Design review of a minibinder against a Lactobacillus transketolase C-terminal domain-containing protein

The target is a transketolase C-terminal domain-containing protein from Lactobacillus, possibly a single domain of it. The site comprises the N-terminal loop and strand of this chain, together with nearby helices and loops. Nothing here is measured: all structures and outcomes are computed predictions.

Target sequence: MKTNYDVKLGSKVAIIGVRDFYQLGEKVRKLLKKHDINATLINPKYVAHLDTETLTSLMANHELVVTLEDNTLESGFGEKIASYYGPNNMKVRNYGEKKEYTDNESVESIYKRNHLLLNQIFNDIIKIIK

Starting binder, 94 residues: GATEEVIAEVLPGNVVRMTSKTKKGKKPKVDIFLASNNKSLPKGSKPRYSIPKGNFKAEDLLKALKKVNPKVKKVTSEPDPDDPDYTTFIVEYA

Structure prediction before any mutation:
């Protein structure tokens, strides 16, 4: 199914949160807003095809696209985004998670080792756009 | 009252830049960049753009998007369900 992305418009940084990780994207955007960065938040809704016109529209006033997905990065949505922007001056940072749990491992521990803690993502973004 | 001067400019890649000035000479100037989606869409596609309130009306988006996609038929607006400082615009295609 082919649809346009839903977009909550900002500037400088765009966060694309896939499925359940849209909520993580909302949290990252809220933290960035407290630091005077009104980031764009995108719900791609359908990841098999890229909304390339929306992705092109970001290049005028964004310098970083962050993807958050609840799958491994290999052959994932973030790699498709990075490939689209590759010939352009758009930085891309992809975050993903293997759905693999060990006994007694907390959600926080899983997120930490996958670099998905809110502060980890925020600090990465600040370092990239300085 | 609120005075607005909305200017729309076509950019490469079927992107439309919309600029709004709400005060003479002393901004704030608001720039947004929209995709026109020139490709065929499934019938019934209604992409949503949430934009901070106060600078643009649905008719502004309709005029701007039609510059690059004549199939844009209608734009409506509603309060954003998640953020009261945002207006959601819903775009419909022929």
């Amino acid at each position: 199914m082919k649809t346009n992305y839903d977009v909550k418009l900002g500037s400088k940084v765009a966060i694309i949160g896939v499925r359940d990780f849209y909520q993580l994207g909302e949290k990252v955007r809220k933290l960035l807003k407290k630091h005077d960065i009104n980031a764009t938040l995108i719900n791609p809704k359908y990841v098999a095809h890229l909304d390339t016109e929306t992705l092109t529209s970001l290049m005028a006033n964004h310098e970083l696209v962050v993807t958050l997905e609840d799958n491994t990065l290999e052959s994932g949505f973030g790699e498709k985004i990075a490939s689209y922007y590759g010939p352009n001056n758009m930085k891309v940072r992809n975050y993903g998670e293997k759905k693999e749990y060990t006994d007694n491992e907390s959600v926080e521990s899983i997120y930490k080792r996958n670099h998905l803690l809110l502060n980890q993502i925020f600090n990465d973004i600040i370092k990239i756009i300085k | 009252g609120a005075t607005e001067e909305v200017i729309a400019e076509v950019l490469p890649g079927n992107v439309v830049r919309m600029t709004s000035k709400t005060k003479k000479g002393k901004k704030p100037k608001v720039d947004i960049f929209l995709a026109s989606n020139n490709k065929s869409l499934p019938k019934g596609s209604k992409p949503r753009y949430s934009i901070p309130k106060g600078n643009f009306k649905a008719e502004d988006l309709l005029k701007a998007l039609k510059k690059v996609n004549p199939k844009v038929k209608k734009v409506t607006s509603e309060p954003d369900p998640d953020d009261p400082d945002y207006t959601t615009f819903i775009v419909e295609y022929a």

In the starting model, the binder's fourth strand pairs with the target's strand, with backbone hydrogen bonds joining binder Arg48 and Ser50 to target Val7 and Leu9. The binder's second and third strands rest against the target helix carrying Glu53, Ser57 and Ala60. Each trial mutates the running best, initially this design.

1. The Tyr49Val and Tyr86Glu variant probably binds far less strongly, and the starting design stays. Binder Tyr49, on the pairing strand, rests against target Val7, while binder Tyr86, on the sixth strand, lies against target Lys8 and hydrogen bonds to target Arg29 and Asn38. The variant cannot be placed reliably on the target. Losing two aromatic rings plausibly removes useful packing, but their effects cannot be separated.

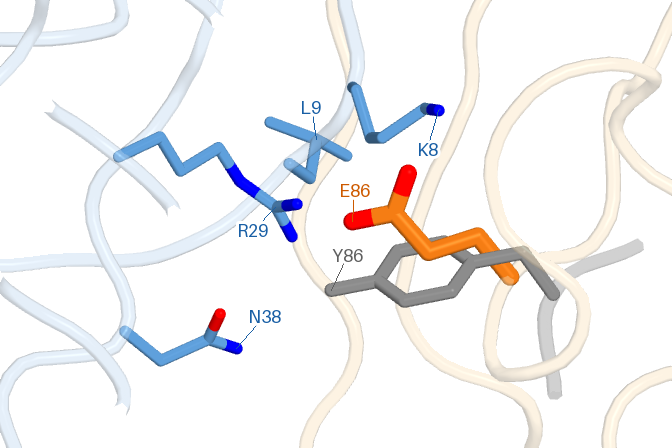
Tyr86Glu overlaid on the earlier pose, with the old side chain gray, the new one orange, and target Lys8, Leu9, Arg29 and Asn38 blue. Here and below, any dashes link polar atoms that lie close in one sampled model; the text follows the consensus of the predictions, so the two can differ.

2. In a word, the prediction for Asn38Gln with Tyr49Lys is worse, and by a wide margin, so neither is kept. Binder Asn38 is a loop residue with a backbone hydrogen bond to target Glu53, and binder Tyr49 covers target Val7. No dependable complex emerges. A charged lysine may be a poor partner for valine, though the loop mutation could also contribute.

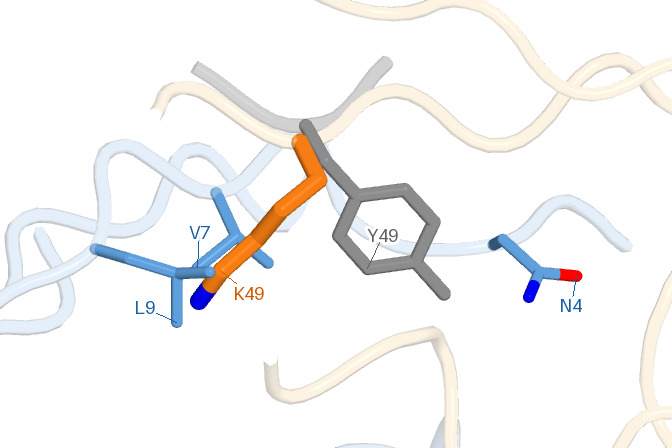
Tyr49Lys overlaid on the earlier pose, with target Asn4, Val7 and Leu9.

3. The computed verdict on Ser50Asn is greatly reduced binding, and serine stays. Binder Ser50 pairs its backbone with target Val7 and Leu9 and sits against target Lys8. This mutation alone leaves the binder's placement uncertain. Asparagine is larger and generally less suited to strands, so it may disturb a closely fitted pairing.

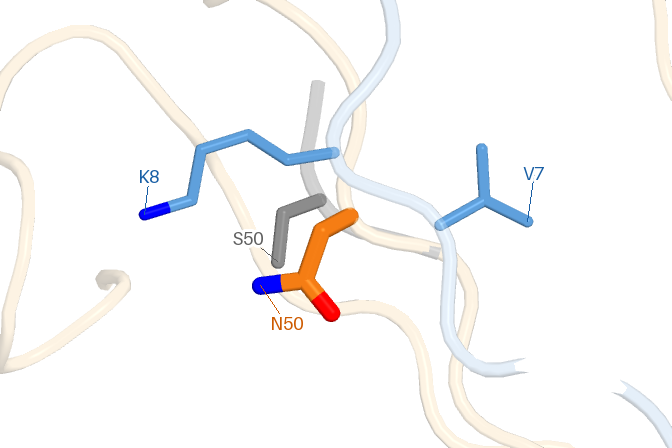
Ser50Asn overlaid on the earlier pose, with target Val7 and Lys8.

4. In models of the complex, the Pro47Asn and Asp82Ser variant binds more favorably than the running best and replaces it. On the pairing strand, binder Asn47 retains proline's contact with target Asn4 and adds hydrogen bonds to the backbone of target Asn4 and Tyr5. Binder loop residue Asp82 lies near the similarly charged target Glu26, whereas neutral Ser82 hydrogen bonds to target Lys8. Elsewhere, contacts form with target Thr3 and Lys45, and one with Thr56 disappears. Added hydrogen bonding and relief of repulsion are both plausible contributors.

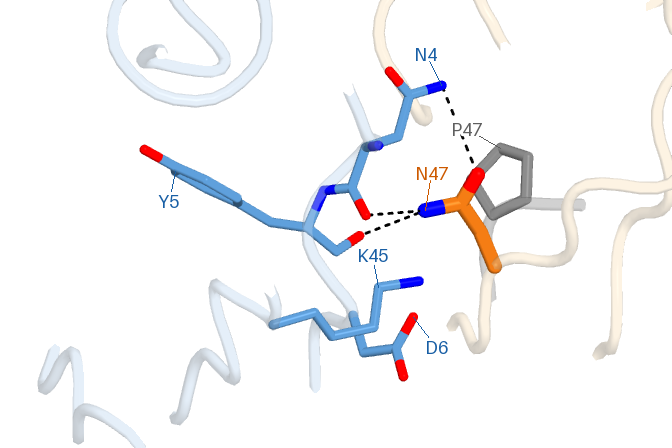
Pro47Asn with target Asn4, Tyr5, Asp6 and Lys45.

5. The Lys43Asp and Lys46Pro variant probably binds about as strongly as the running best, and is not adopted. Binder loop residue Lys43 has no stable partner on the target, and aspartate only grazes target Met1. On the pairing strand, proline reduces binder Lys46's backbone hydrogen bond with target Lys45 to a faint contact. Packing returns at target Thr56 and is lost at Thr3. Neither lysine appears essential.

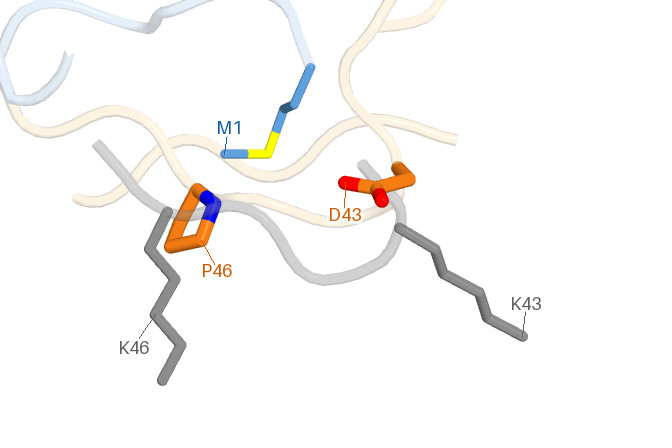
Lys46Pro and Lys43Asp with target Met1.

6. One word sums up the prediction for Leu41Ile: better. It joins the running best. Binder loop residue Leu41 lies against target Lys2, Thr3 and Asn4, while isoleucine only brushes Lys2 and Asn4. However, binder Ser36 and Asn38 gain hydrogen bonds to target Asn4, and binder Asn38 also bonds to the backbone of target Lys2. Branching nearer the backbone may settle the loop into a more useful shape, outweighing the packing lost here and at target Asn61.

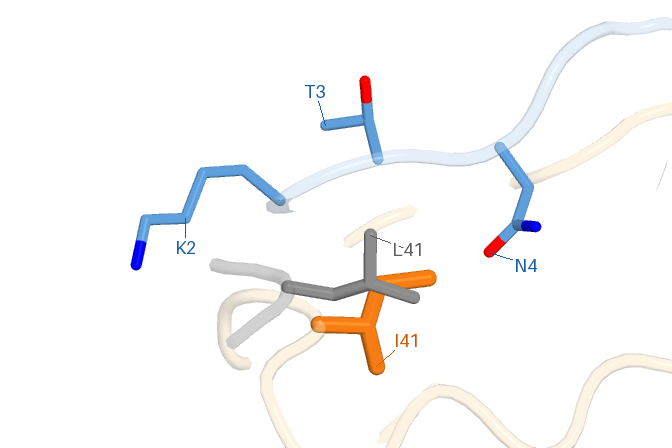
Leu41Ile with target Lys2, Thr3 and Asn4.

7. For Glu4Gly with Ser36Asn, the predicted verdict is improved binding, and both loop mutations carry forward. Binder position 4 makes no lasting target contact in either form. Binder Ser36 hydrogen bonds to target Asn4 and Glu53, whereas Asn36 only skims Asn4. That same target residue gains packing from binder Ile41 and a hydrogen bond from binder Tyr93. This exchange does not clearly explain the improvement, and neither mutation can be credited alone.

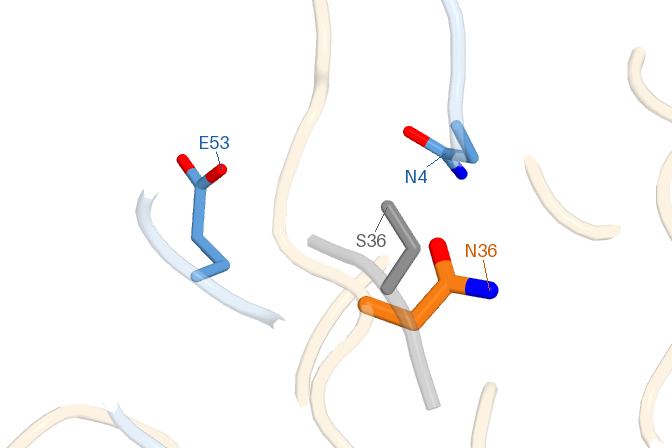
Ser36Asn with target Asn4 and Glu53.

8. Modelled with the target, the Leu34Tyr and Ala35Ile variant binds far less favorably than the running best and is dropped. Binder Leu34, on the third strand, contacts target Leu9, and tyrosine reaches target Val7 and Ser57 as well. In the adjoining loop, binder position 35 trades a light touch on target Ser57 for one on Asn4, while binder Ile41 and Tyr93 lose their contacts with that asparagine. The extra bulk may disrupt the surrounding fit even as the tyrosine touches more of the target.

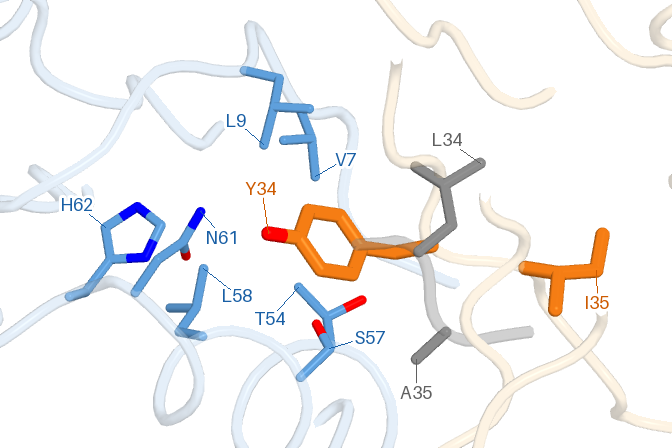
Leu34Tyr and Ala35Ile with target residues including Val7, Leu9, Thr54 and Ser57.

9. The Ser50Asp variant is expected to bind much less strongly, so serine remains. The serine's backbone pairing with target Val7 and Leu9 gives way to an unresolved binding arrangement. A negative charge beside target Lys8 might look attractive, but aspartate shares asparagine's size and poor strand preference, which could explain both results.

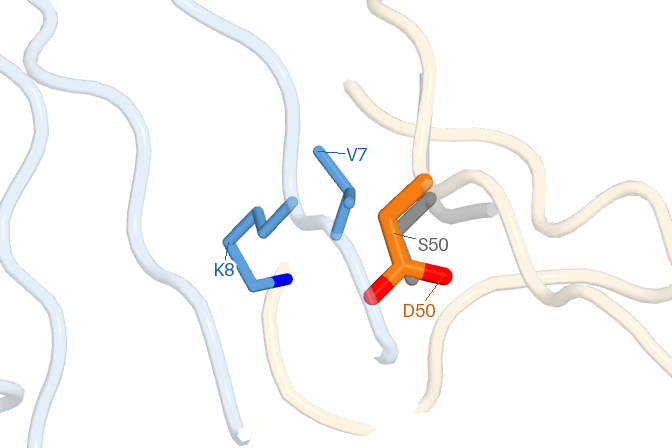
Ser50Asp with target Val7 and Lys8.

10. Put briefly, Asp80Glu with Tyr93Glu is predicted to be much worse, and neither carries forward. Binder loop residue Asp80 forms a salt bridge with target Lys8, and binder Tyr93, on the sixth strand, hydrogen bonds to target Asn4. The variant's placement is too uncertain to assign contacts. The longer acid at position 80 may misalign the bridge, or the new charge at 93 may be unwelcome.

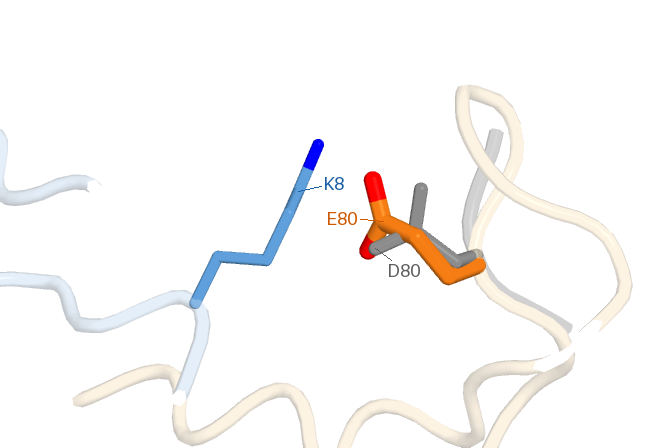
Asp80Glu with target Lys8.

11. The modelled verdict on Ser50Asn with Tyr93Gln is sharply reduced binding, leaving the running best unchanged. With no trustworthy complex, neither the serine's strand pairing nor the tyrosine's bond to target Asn4 can be followed into the variant. Ser50Asn could account for the loss, as in trial 3, so this says little about binder position 93.

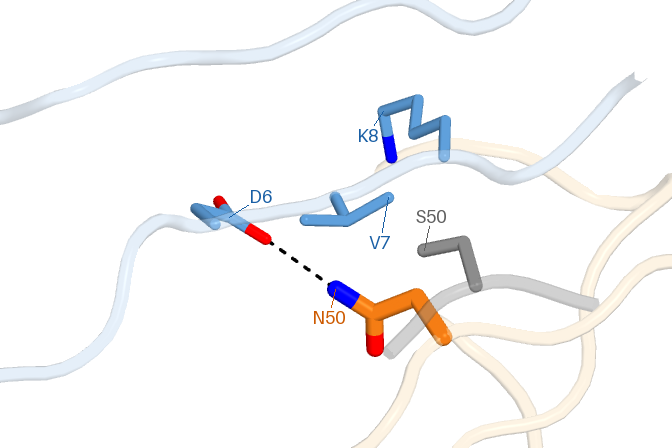
Ser50Asn with target Asp6, Val7 and Lys8.

12. In the calculations, the Arg48Tyr variant binds much less favorably than the running best and is set aside. Binder Arg48 lies against target Asp6 and makes backbone hydrogen bonds with it and target Val7. The tyrosine variant finds no convincing position. A flexible, positive side chain probably suits the acidic neighbor better than a rigid ring, although the model shows no salt bridge there.

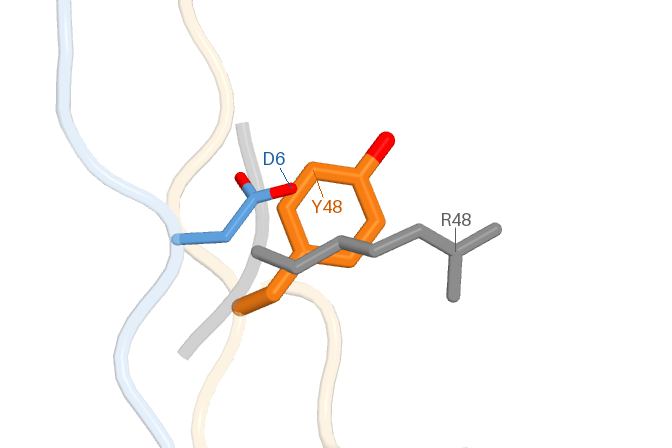
Arg48Tyr with target Asp6.

13. The Ile41Tyr and Tyr86Glu variant is predicted to bind far less strongly and is not kept. Binder Tyr41 retains contact with target Asn4, reaches target Glu53 and hydrogen bonds to target Asp51. Binder Glu86 forms salt bridges with target Lys8 and Arg29, replacing tyrosine's packing on Lys8 and its hydrogen bonds to target Arg29, Asn38 and the Leu9 backbone. The binder shifts, and its own Asn38 releases target Lys2 and Asn4. New charge pairs apparently cannot make up for the altered fit. Tyr86Glu also appears in trial 1, but is not isolated in either case.

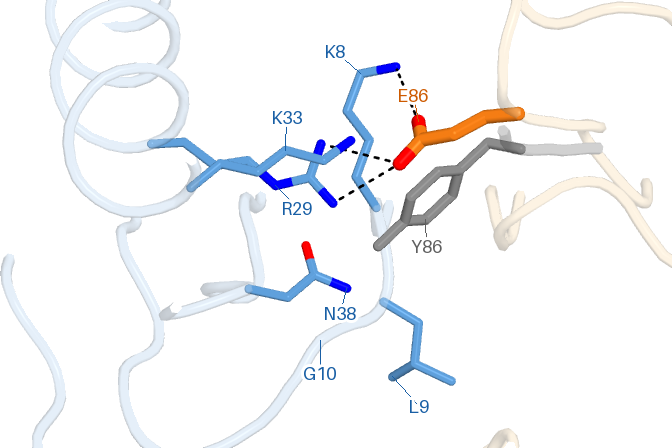
Tyr86Glu with target residues including Lys8, Leu9, Arg29 and Asn38.

14. The word for the reversion Asn47Pro is worse, with a large predicted loss, so asparagine stays. Both residues contact target Asn4 in this comparison. Elsewhere, binder Pro42 gains contact with target Lys2, but binder Ile32 leaves target Leu9 and binder Asn38 loses its hydrogen bonds to target Lys2 and Asn4. Proline's constrained backbone may distort the pairing strand and the loop before it. This supports a role for Pro47Asn in trial 4 without settling that of Asp82Ser.

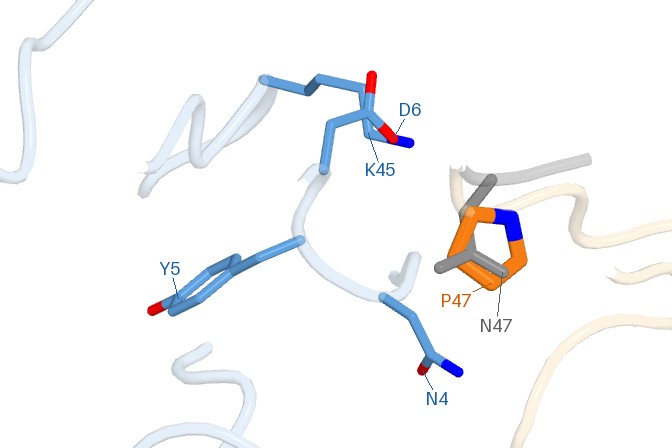
Asn47Pro with target Asn4, Tyr5, Asp6 and Lys45.

15. The computed verdict on Tyr93Ala is improved binding, and the variant becomes the running best. Alanine gives up the tyrosine's hydrogen bond to target Asn4 and has no persistent target contact. Binder Asn36 and Asn37 now hydrogen bond to that asparagine, while binder Asn38 and Ile41 release it, and binder Val15 regains target Thr56. Removing the ring may give the loop room for a better arrangement.

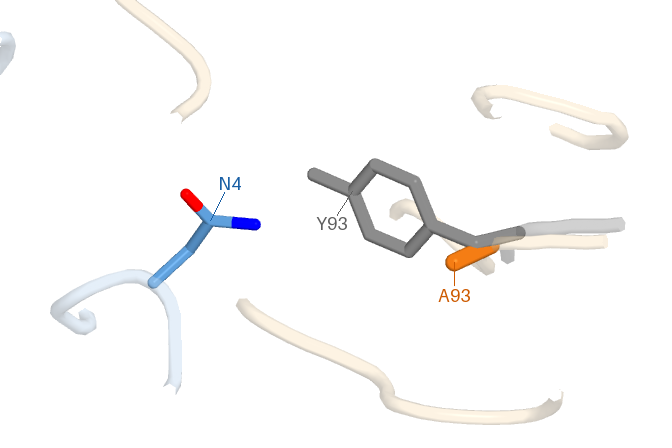
Tyr93Ala with target Asn4.

16. In the modelled complex, the Ile41Leu and Tyr49Asn variant binds far less favorably than the running best and is discarded. Binder Ile41's packing against target Lys2 and Thr3 gives way to a glancing contact with Asn4, and binder Asn49 scarcely reaches target Val7. Contacts with target Leu9, Thr56 and Ala60 also drop away. Both mutations may contribute, since one reverses the gain of trial 6 and the other puts a small polar group beside a hydrophobic partner.

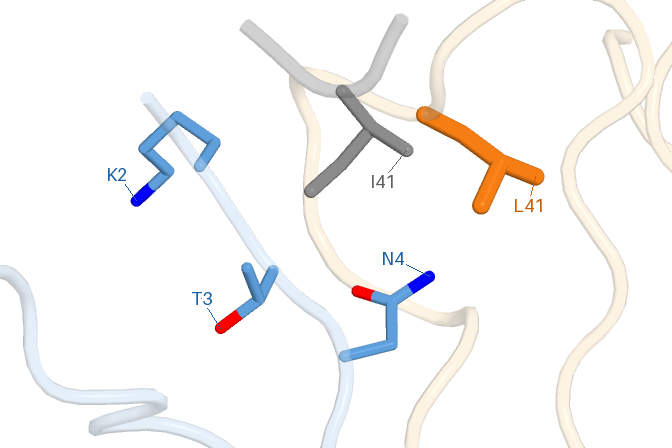
Ile41Leu with target Lys2, Thr3 and Asn4.

The best design overall comes from trial 15 and carries Glu4Gly, Ser36Asn, Leu41Ile, Pro47Asn, Asp82Ser and Tyr93Ala. It is predicted to bind far better than the starting design, and its interface is modelled with confidence.

Final sequence: GATGEVIAEVLPGNVVRMTSKTKKGKKPKVDIFLANNNKSIPKGSKNRYSIPKGNFKAEDLLKALKKVNPKVKKVTSEPDPSDPDYTTFIVEAA

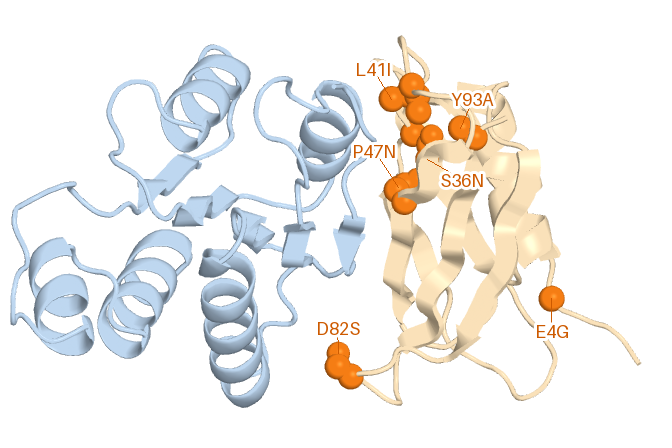
The final complex, with the target pale blue, the binder pale orange and side chains that differ from the start as orange spheres.

The predictions favor a binder that preserves strand pairing with target Asp6 through Leu9. Along the binder's strand, that means asparagine over proline at 47, arginine over tyrosine at 48, and a small serine at 50, where asparagine and aspartate both fare badly. Tyrosine at 49 appears useful for covering target Val7, though it is only changed alongside other residues.

Around target Lys8, the favored design offers a salt bridge from Asp80, a hydrogen bond from neutral Ser82, and the ring of Tyr86, which also bonds to target Arg29 and Asn38. These preferences likewise rest on paired mutations. Binder Val15, Ile32 and Phe33 supply nonpolar packing and binder Asp83 pairs with target Lys33, all untested by mutation.

Near the target's N-terminal loop, the predictions favor isoleucine over leucine at binder position 41 and a small alanine at 93, with binder Asn36 and Asn37 hydrogen bonding to target Asn4. They disfavor enlarging binder positions 34 and 35 together, and more generally gaining local contacts at the expense of the surrounding fit.